An aspartate on a helix of phosphoenolpyruvate--glycerone phosphotransferase from Bacillales faces two arginines of a designed minibinder. Beside it, the target presents a largely nonpolar surface, which the 90-residue binder meets mainly through its third helix. All structures and outcomes described here are computed predictions, and none has been measured.

Target sequence: MNYVGIVLVSHSSELVSGLKKLLIQVAPQVPIAVAGGTNENEIGTSAEKIKEAIESVYSAKGVAVFVDLGSALMNTELALEWLEGFDNIKIVDAPIVEGAYAGAVASGMGCTLESVLYDASEAKNLVKI

Starting binder sequence: SSEVFRAIRMAEEGIREARREMPEAVEEIEGFEARLNELKAEVREAEREYIASGQGGEARAELEHQLRLIAIKTRIALAYFQMLLRKKAQ

Computed backbone of the complex, before any changes:
Amino acid sequence: MNYVGIVLVSHSSELVSGLKKLLIQVAPQVPIAVAGGTNENEIGTSAEKIKEAIESVYSAKGVAVFVDLGSALMNTELALEWLEGFDNIKIVDAPIVEGAYAGAVASGMGCTLESVLYDASEAKNLVKI
Amino acid sequence: SSEVFRAIRMAEEGIREARREMPEAVEEIEGFEARLNELKAEVREAEREYIASGQGGEARAELEHQLRLIAIKTRIALAYFQMLLRKKAQ
Repeated sequence: MNYVGIVLVSHSSELVSGLKKLLIQVAPQVPIAVAGGTNENEIGTSAEKIKEAIESVYSAKGVAVFVDLGSALMNTELALEWLEGFDNIKIVDAPIVEGAYAGAVASGMGCTLESVLYDASEAKNLVKI
Repeated sequence: SSEVFRAIRMAEEGIREARREMPEAVEEIEGFEARLNELKAEVREAEREYIASGQGGEARAELEHQLRLIAIKTRIALAYFQMLLRKKAQ
């Protein structure tokens, strides 16, 4: 069975590596890839890393892409331009931890991309307090 | 709306499966069962509020939003329960 793929983009490779470790505990069947840091592994983003991460988890179920900060959007959108032949790749407007957690759980339950995106975007409305 | 009931059915099946495959996980099963009962109560409360509101279009949208949040919470609780069972099996 294919699952909606999850890509975690961050200026920090350590942040998304740690987040992936958290997500695989609750969604072990979900393909999850990270794209953290520049090509030189400094603080920043890399459209090339983002493209490769998306390709590594891609299937007909699609991919939900999460970013740590809005400044990662330029390189993420550039990667999507390089992947124009691929359908159903969407960037989620959500806090990366809460959004990717809800999204990965939904994906692991067999939900469609549309449901994964919706659940992830609503994660900010789940109360932590 | 169908999302919340689907999530609840999956959670109920998760409990039944755990009782068959790992009956010794008493605390985990009872804890999740209690959490699921709370989430079901949230569904009933949201439905009562909708009925009390006169069932207008704005109230319908609020009900659907509340039911979807409950569906999300139910899936998260089920995934966490399944993680606990996987750890116990190790």

The aspartate is the target's Asp119, and its salt-bridge partners are the binder's Arg68 and Arg75. Each trial makes one substitution in the current lead, which at first is the starting design.

## Trial 1: Arg75 to Ile

Changing arginine 75 to isoleucine is predicted to leave a far weaker binder. The arginine, on helix 3, lies against the target's Met109 and Cys111 while pairing with Asp119. Isoleucine offers nonpolar surface but no charge, and the variant cannot be placed reliably on the target. Loss of the salt bridge is a plausible cause.

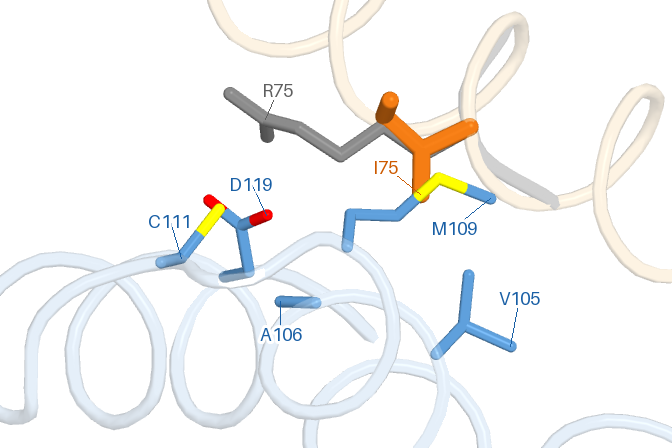
Arginine 75 to isoleucine, overlaid on the earlier pose, with the old side chain gray, the new one orange and target residues including Met109, Cys111 and Asp119 blue. Only one of the repeated predictions is pictured each time, with dashes for its possible hydrogen bonds; the text goes by what most predictions agree on, which may be fewer bonds.

## Trial 2: Arg68 to Glu

The arginine 68 to glutamate substitution reduces predicted affinity. This helix 3 position still rests against the target's Tyr118, but its salt bridge to Asp119 disappears, as does a hydrogen bond from binder Arg6 to the backbone of target Met109. A carboxylate probably makes a poor neighbour for the aspartate.

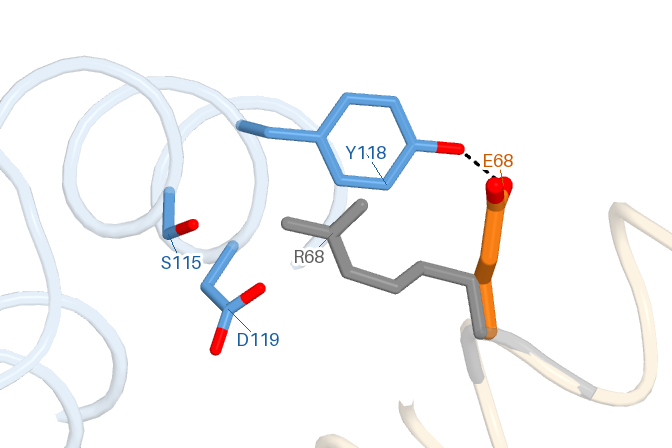
Arginine 68 to glutamate, beside the target's Ser115, Tyr118 and Asp119.

## Trial 3: Arg75 to Gln

If arginine 75 is changed to glutamine, binding is expected to weaken greatly. No dependable pose emerges. Glutamine can donate hydrogen bonds but is neutral, which suggests that polarity alone cannot replace a positive charge opposite the target's Asp119.

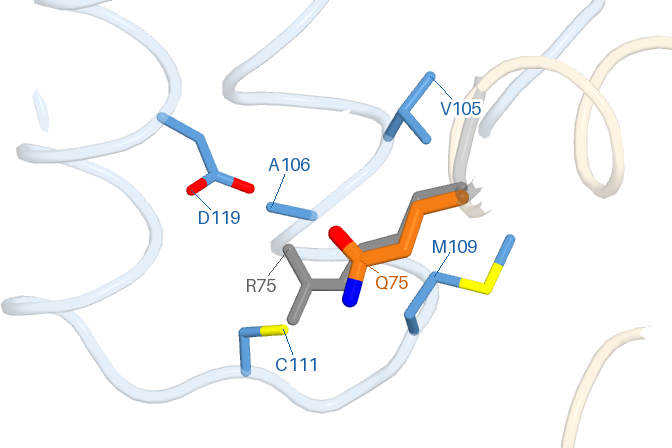
Arginine 75 to glutamine, overlaid on the earlier pose near the target's Met109, Cys111 and Asp119.

## Trial 4: Ile72 to Lys

With isoleucine 72 changed to lysine, predicted affinity falls far below that of the current lead. From helix 3, the isoleucine touches the target's Asp119 and Leu126. Lysine stays against Asp119 and hydrogen bonds to its backbone, but forms no salt bridge and leaves Leu126.

Nearby, binder His65 loses its hydrogen bond to target Glu122, binder Arg68 its salt bridge, and binder Leu69 its contact with target Asn125. A long, charged side chain here seems to unsettle its neighbours.

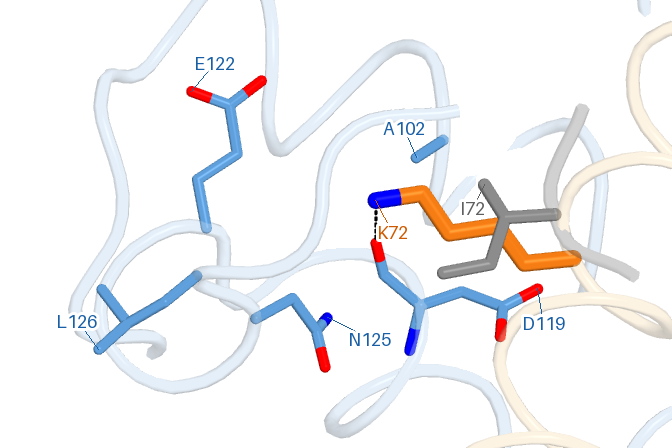
Isoleucine 72 to lysine, with the target's Asp119, Glu122, Asn125 and Leu126.

## Trial 5: Arg86 to Gly

Changing arginine 86 to glycine gives a weaker binder in the model. Near the end of helix 3, the arginine hydrogen bonds to the backbone of the target's Gln25 and leans on Pro28. Glycine, lacking a side chain, keeps no lasting contact, which likely loosens this end of the interface.

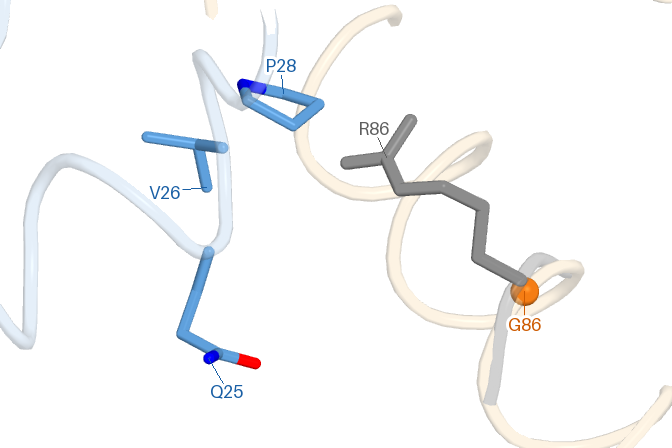
Arginine 86 to glycine, near the target's Gln25, Val26 and Pro28.

## Trial 6: Ile72 to Phe

The isoleucine 72 to phenylalanine substitution lowers computed affinity. The ring retains the target's Asp119 and Leu126 and also reaches Ala102, Glu122 and Ala123. Binder Glu3 gains a hydrogen bond to target Ser115 but approaches the like-charged Glu114, and binder His65 switches its hydrogen bond from target Glu122 to Tyr118.

As with lysine, the binder loses the Arg68 salt bridge and the contact of Leu69 with target Asn125. The added contacts apparently fail to repay the disturbance.

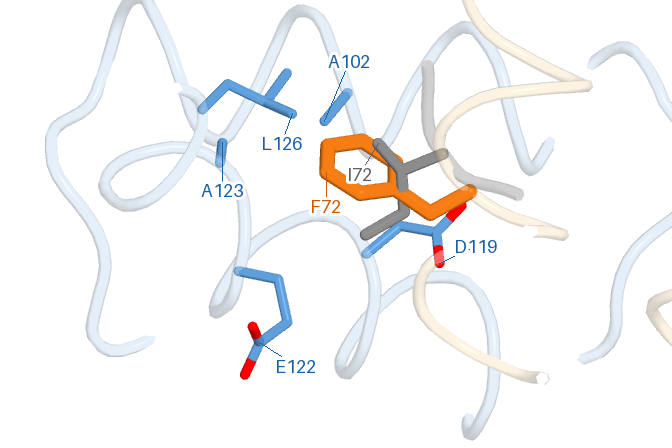
Isoleucine 72 to phenylalanine, among the target's Ala102, Asp119, Glu122, Ala123 and Leu126.

## Trial 7: Arg86 to Lys

If arginine 86 is changed to lysine, binding is predicted to weaken. Lysine keeps the charge, yet only grazes the target's Pro28 and misses the backbone of Gln25. The reach and hydrogen-bonding geometry of the guanidinium group seem to matter here.

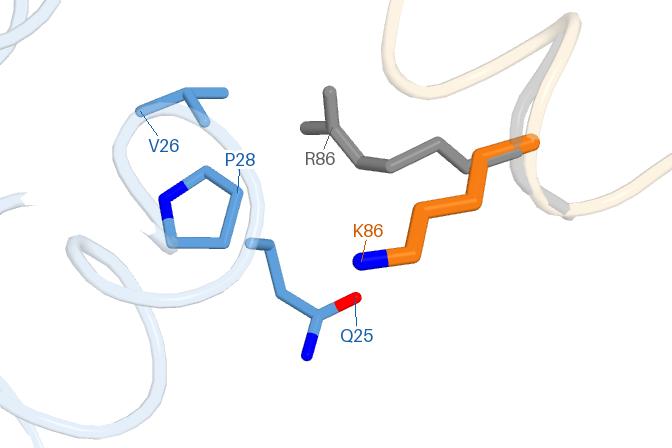
Arginine 86 to lysine, near the target's Gln25, Val26 and Pro28.

## Trial 8: Arg86 to Phe

For arginine 86 to phenylalanine, modelled affinity is diminished relative to the current lead. Aromatic rings can stack on proline, but this one settles against neither the target's Pro28 nor anything else on the target, and it cannot donate the hydrogen bond to Gln25. Binder Arg6 also loses its bond to the backbone of target Met109.

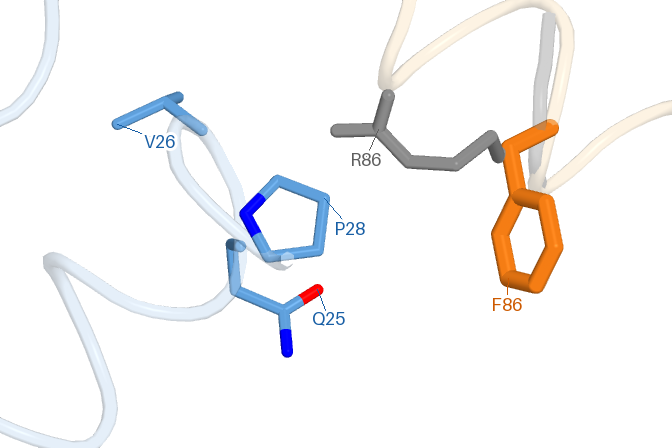
Arginine 86 to phenylalanine, near the target's Gln25, Val26 and Pro28.

## Trial 9: Arg75 to Lys

Changing arginine 75 to lysine is predicted to make a stronger binder, and this variant becomes the current lead. Lysine preserves the salt bridge to the target's Asp119 and the contact with Met109, while giving up Cys111. Binder Leu69 now touches target Leu126, and binder Arg6 releases the backbone of target Met109.

The slimmer cation may let the helix seat more comfortably, although these mixed changes do not clearly explain the gain.

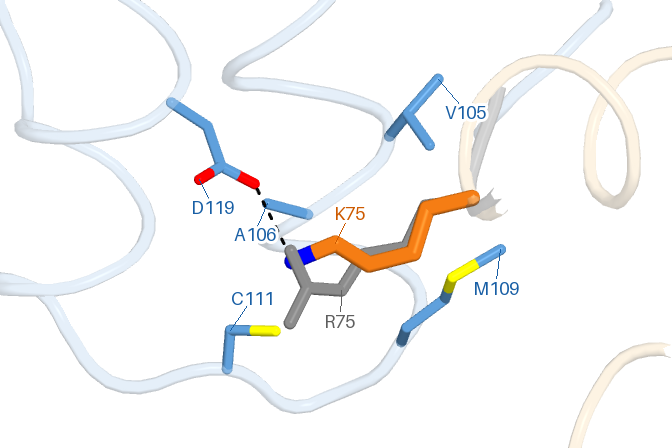
Arginine 75 to lysine, with the target's Met109, Cys111 and Asp119.

## Trial 10: Ala79 to Asn

The alanine 79 to asparagine substitution sharply reduces predicted affinity against the current lead, now carrying Lys75. The alanine, on helix 3, sits against the target's Val105. Asparagine keeps that contact and adds a hydrogen bond to the backbone of target Val26. Binder Ile72 picks up target Leu126, but binder Ile76 parts from target Ala102. A larger, polar group probably fits poorly between the valines.

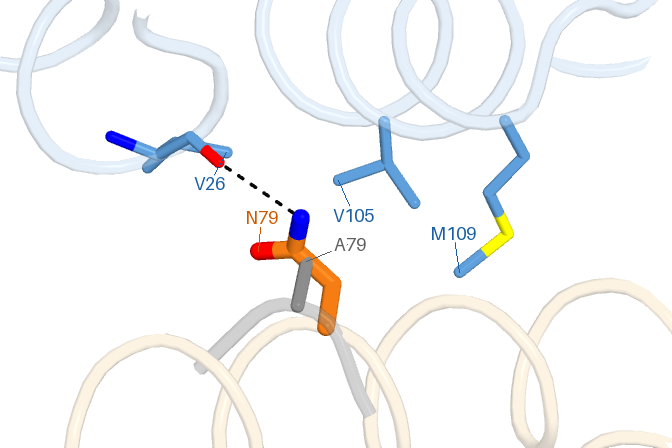
Alanine 79 to asparagine, with the target's Val26, Val105 and Met109.

## Trial 11: Ala79 to Asp

If alanine 79 is changed to aspartate, binding is expected to become much weaker. Aspartate touches the target's Val26 as well as Val105, and the binder's Ile72 and Ile76 change contacts just as they do with asparagine. Since the neutral amide also fares badly, bulk and the cost of shedding water are likelier explanations than charge alone.

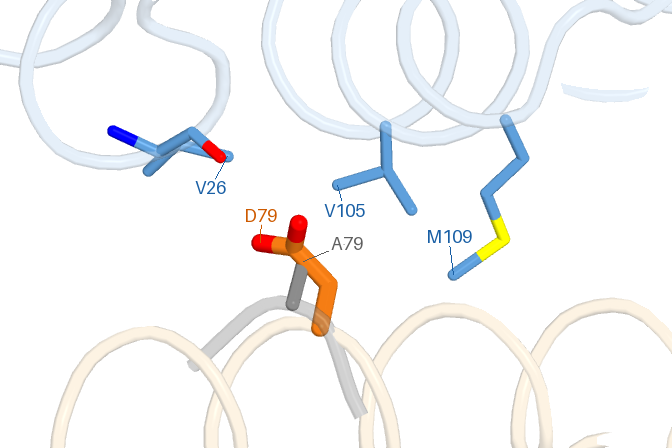
Alanine 79 to aspartate, with the target's Val26, Val105 and Met109.

## Trial 12: Lys75 to Asp

With lysine 75 changed to aspartate, computed affinity drops far below that of the current lead, and the binding pose becomes uncertain. Lysine lies along the target's Met109 and pairs with Asp119, whereas aspartate in the same place would presumably repel that partner.

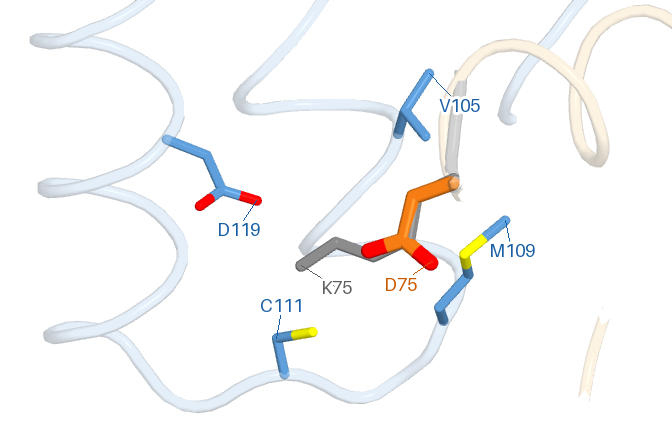
Lysine 75 to aspartate, overlaid on the earlier pose near the target's Met109, Cys111 and Asp119.

## Trial 13: Met22 to Gln

Changing methionine 22 to glutamine is predicted to leave about as good a binder. Neither side chain at this loop position makes sustained contact with the target, consistent with the lack of effect. The current lead keeps methionine.

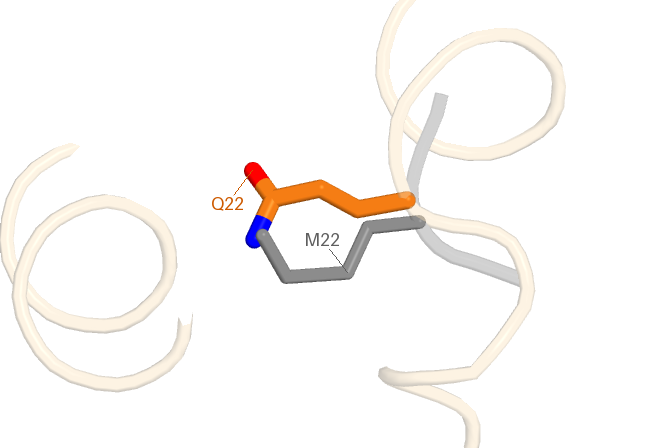
Methionine 22 to glutamine, with no target residue near enough to draw.

## Trial 14: Ser2 to Gly

The serine 2 to glycine substitution is essentially neutral for predicted affinity. Neither residue engages the target from the start of helix 1, and added flexibility so near the terminus probably costs little. Serine stays.

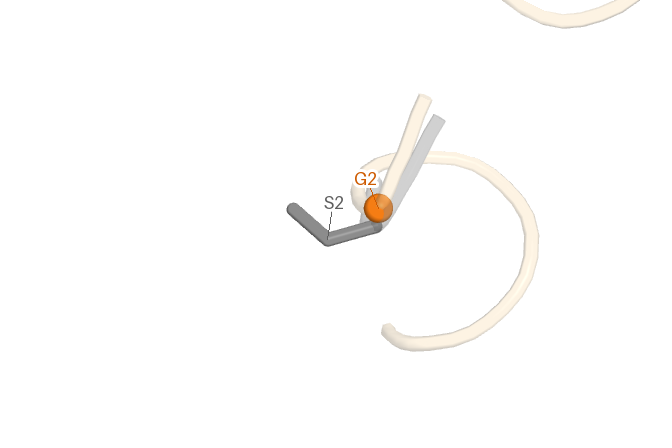
Serine 2 to glycine, with no target residue near enough to draw.

## Trial 15: Tyr80 to Glu

If tyrosine 80 is changed to glutamate, binding is predicted to improve, and the substitution joins Lys75 in the current lead. The binder's tyrosine, on helix 3, merely brushes the target's Tyr101, while glutamate forms a hydrogen bond with it. A carboxylate is a good acceptor for a phenolic hydroxyl, which plausibly accounts for the gain.

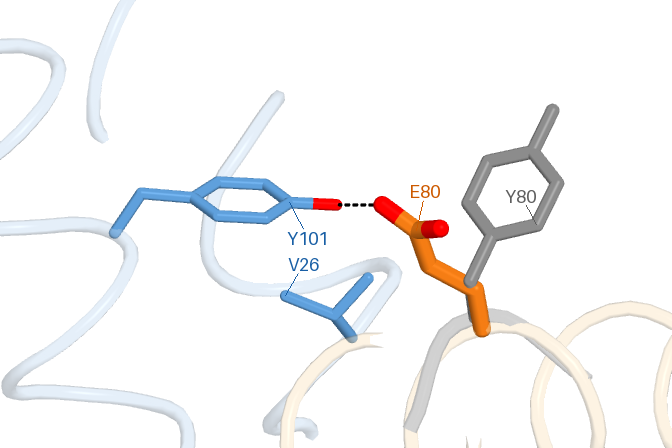
Tyrosine 80 to glutamate, beside the target's Val26 and Tyr101.

## Trial 16: Lys87 to Arg

For lysine 87 to arginine, predicted affinity remains about that of the current lead. Late in helix 3, a glancing contact with the target's Gln25 becomes a hydrogen bond. Competition from water may leave that bond with little net value, and the substitution is not carried forward.

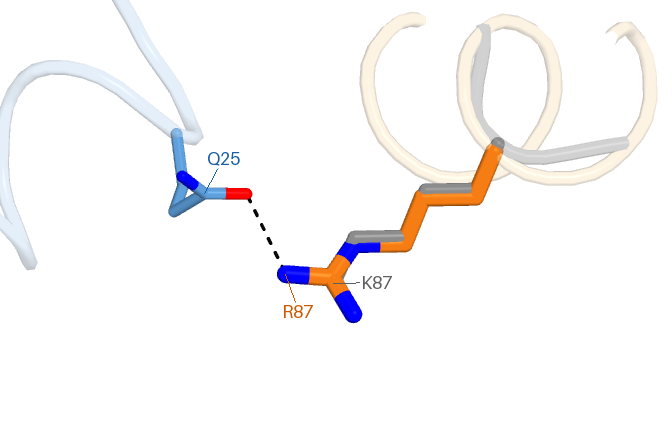
Lysine 87 to arginine, beside the target's Gln25.

## The resulting design

The best design overall carries arginine 75 to lysine and tyrosine 80 to glutamate. It is predicted to bind better than the starting design, and its interface is modelled with confidence.

Final binder sequence: SSEVFRAIRMAEEGIREARREMPEAVEEIEGFEARLNELKAEVREAEREYIASGQGGEARAELEHQLRLIAIKTKIALAEFQMLLRKKAQ

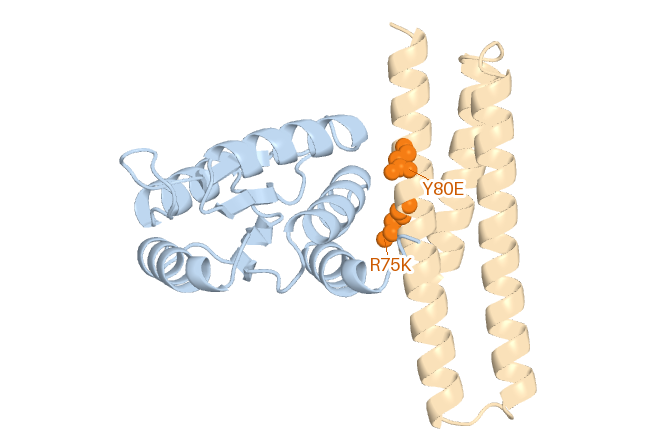
The whole final complex, with the target pale blue, the binder pale orange and the changed side chains, Lys75 and Glu80, as orange spheres.

## What the target asks of a binder

The predictions favor a helix that offers the target's Asp119 positive charges from positions 68 and 75, with lysine preferred to arginine at 75. They also favor an acceptor such as glutamate at 80 for target Tyr101, and arginine at 86 for the target's Gln25 backbone and Pro28.

Among these polar contacts, isoleucine suits position 72 and a small alanine suits 79. The binder's Ile76 covers the target's Tyr101, Ala102 and Val105, and its Met10 and Leu78 meet target Met109, though no trial varies these positions.

The predictions weigh against neutral or acidic residues at binder position 75, charge reversal at 68, lysine or a bulky ring at 72, larger polar groups at 79, and glycine, lysine or phenylalanine at 86. They favor new contacts that leave the neighbouring interactions intact, although even these do not always bring a gain.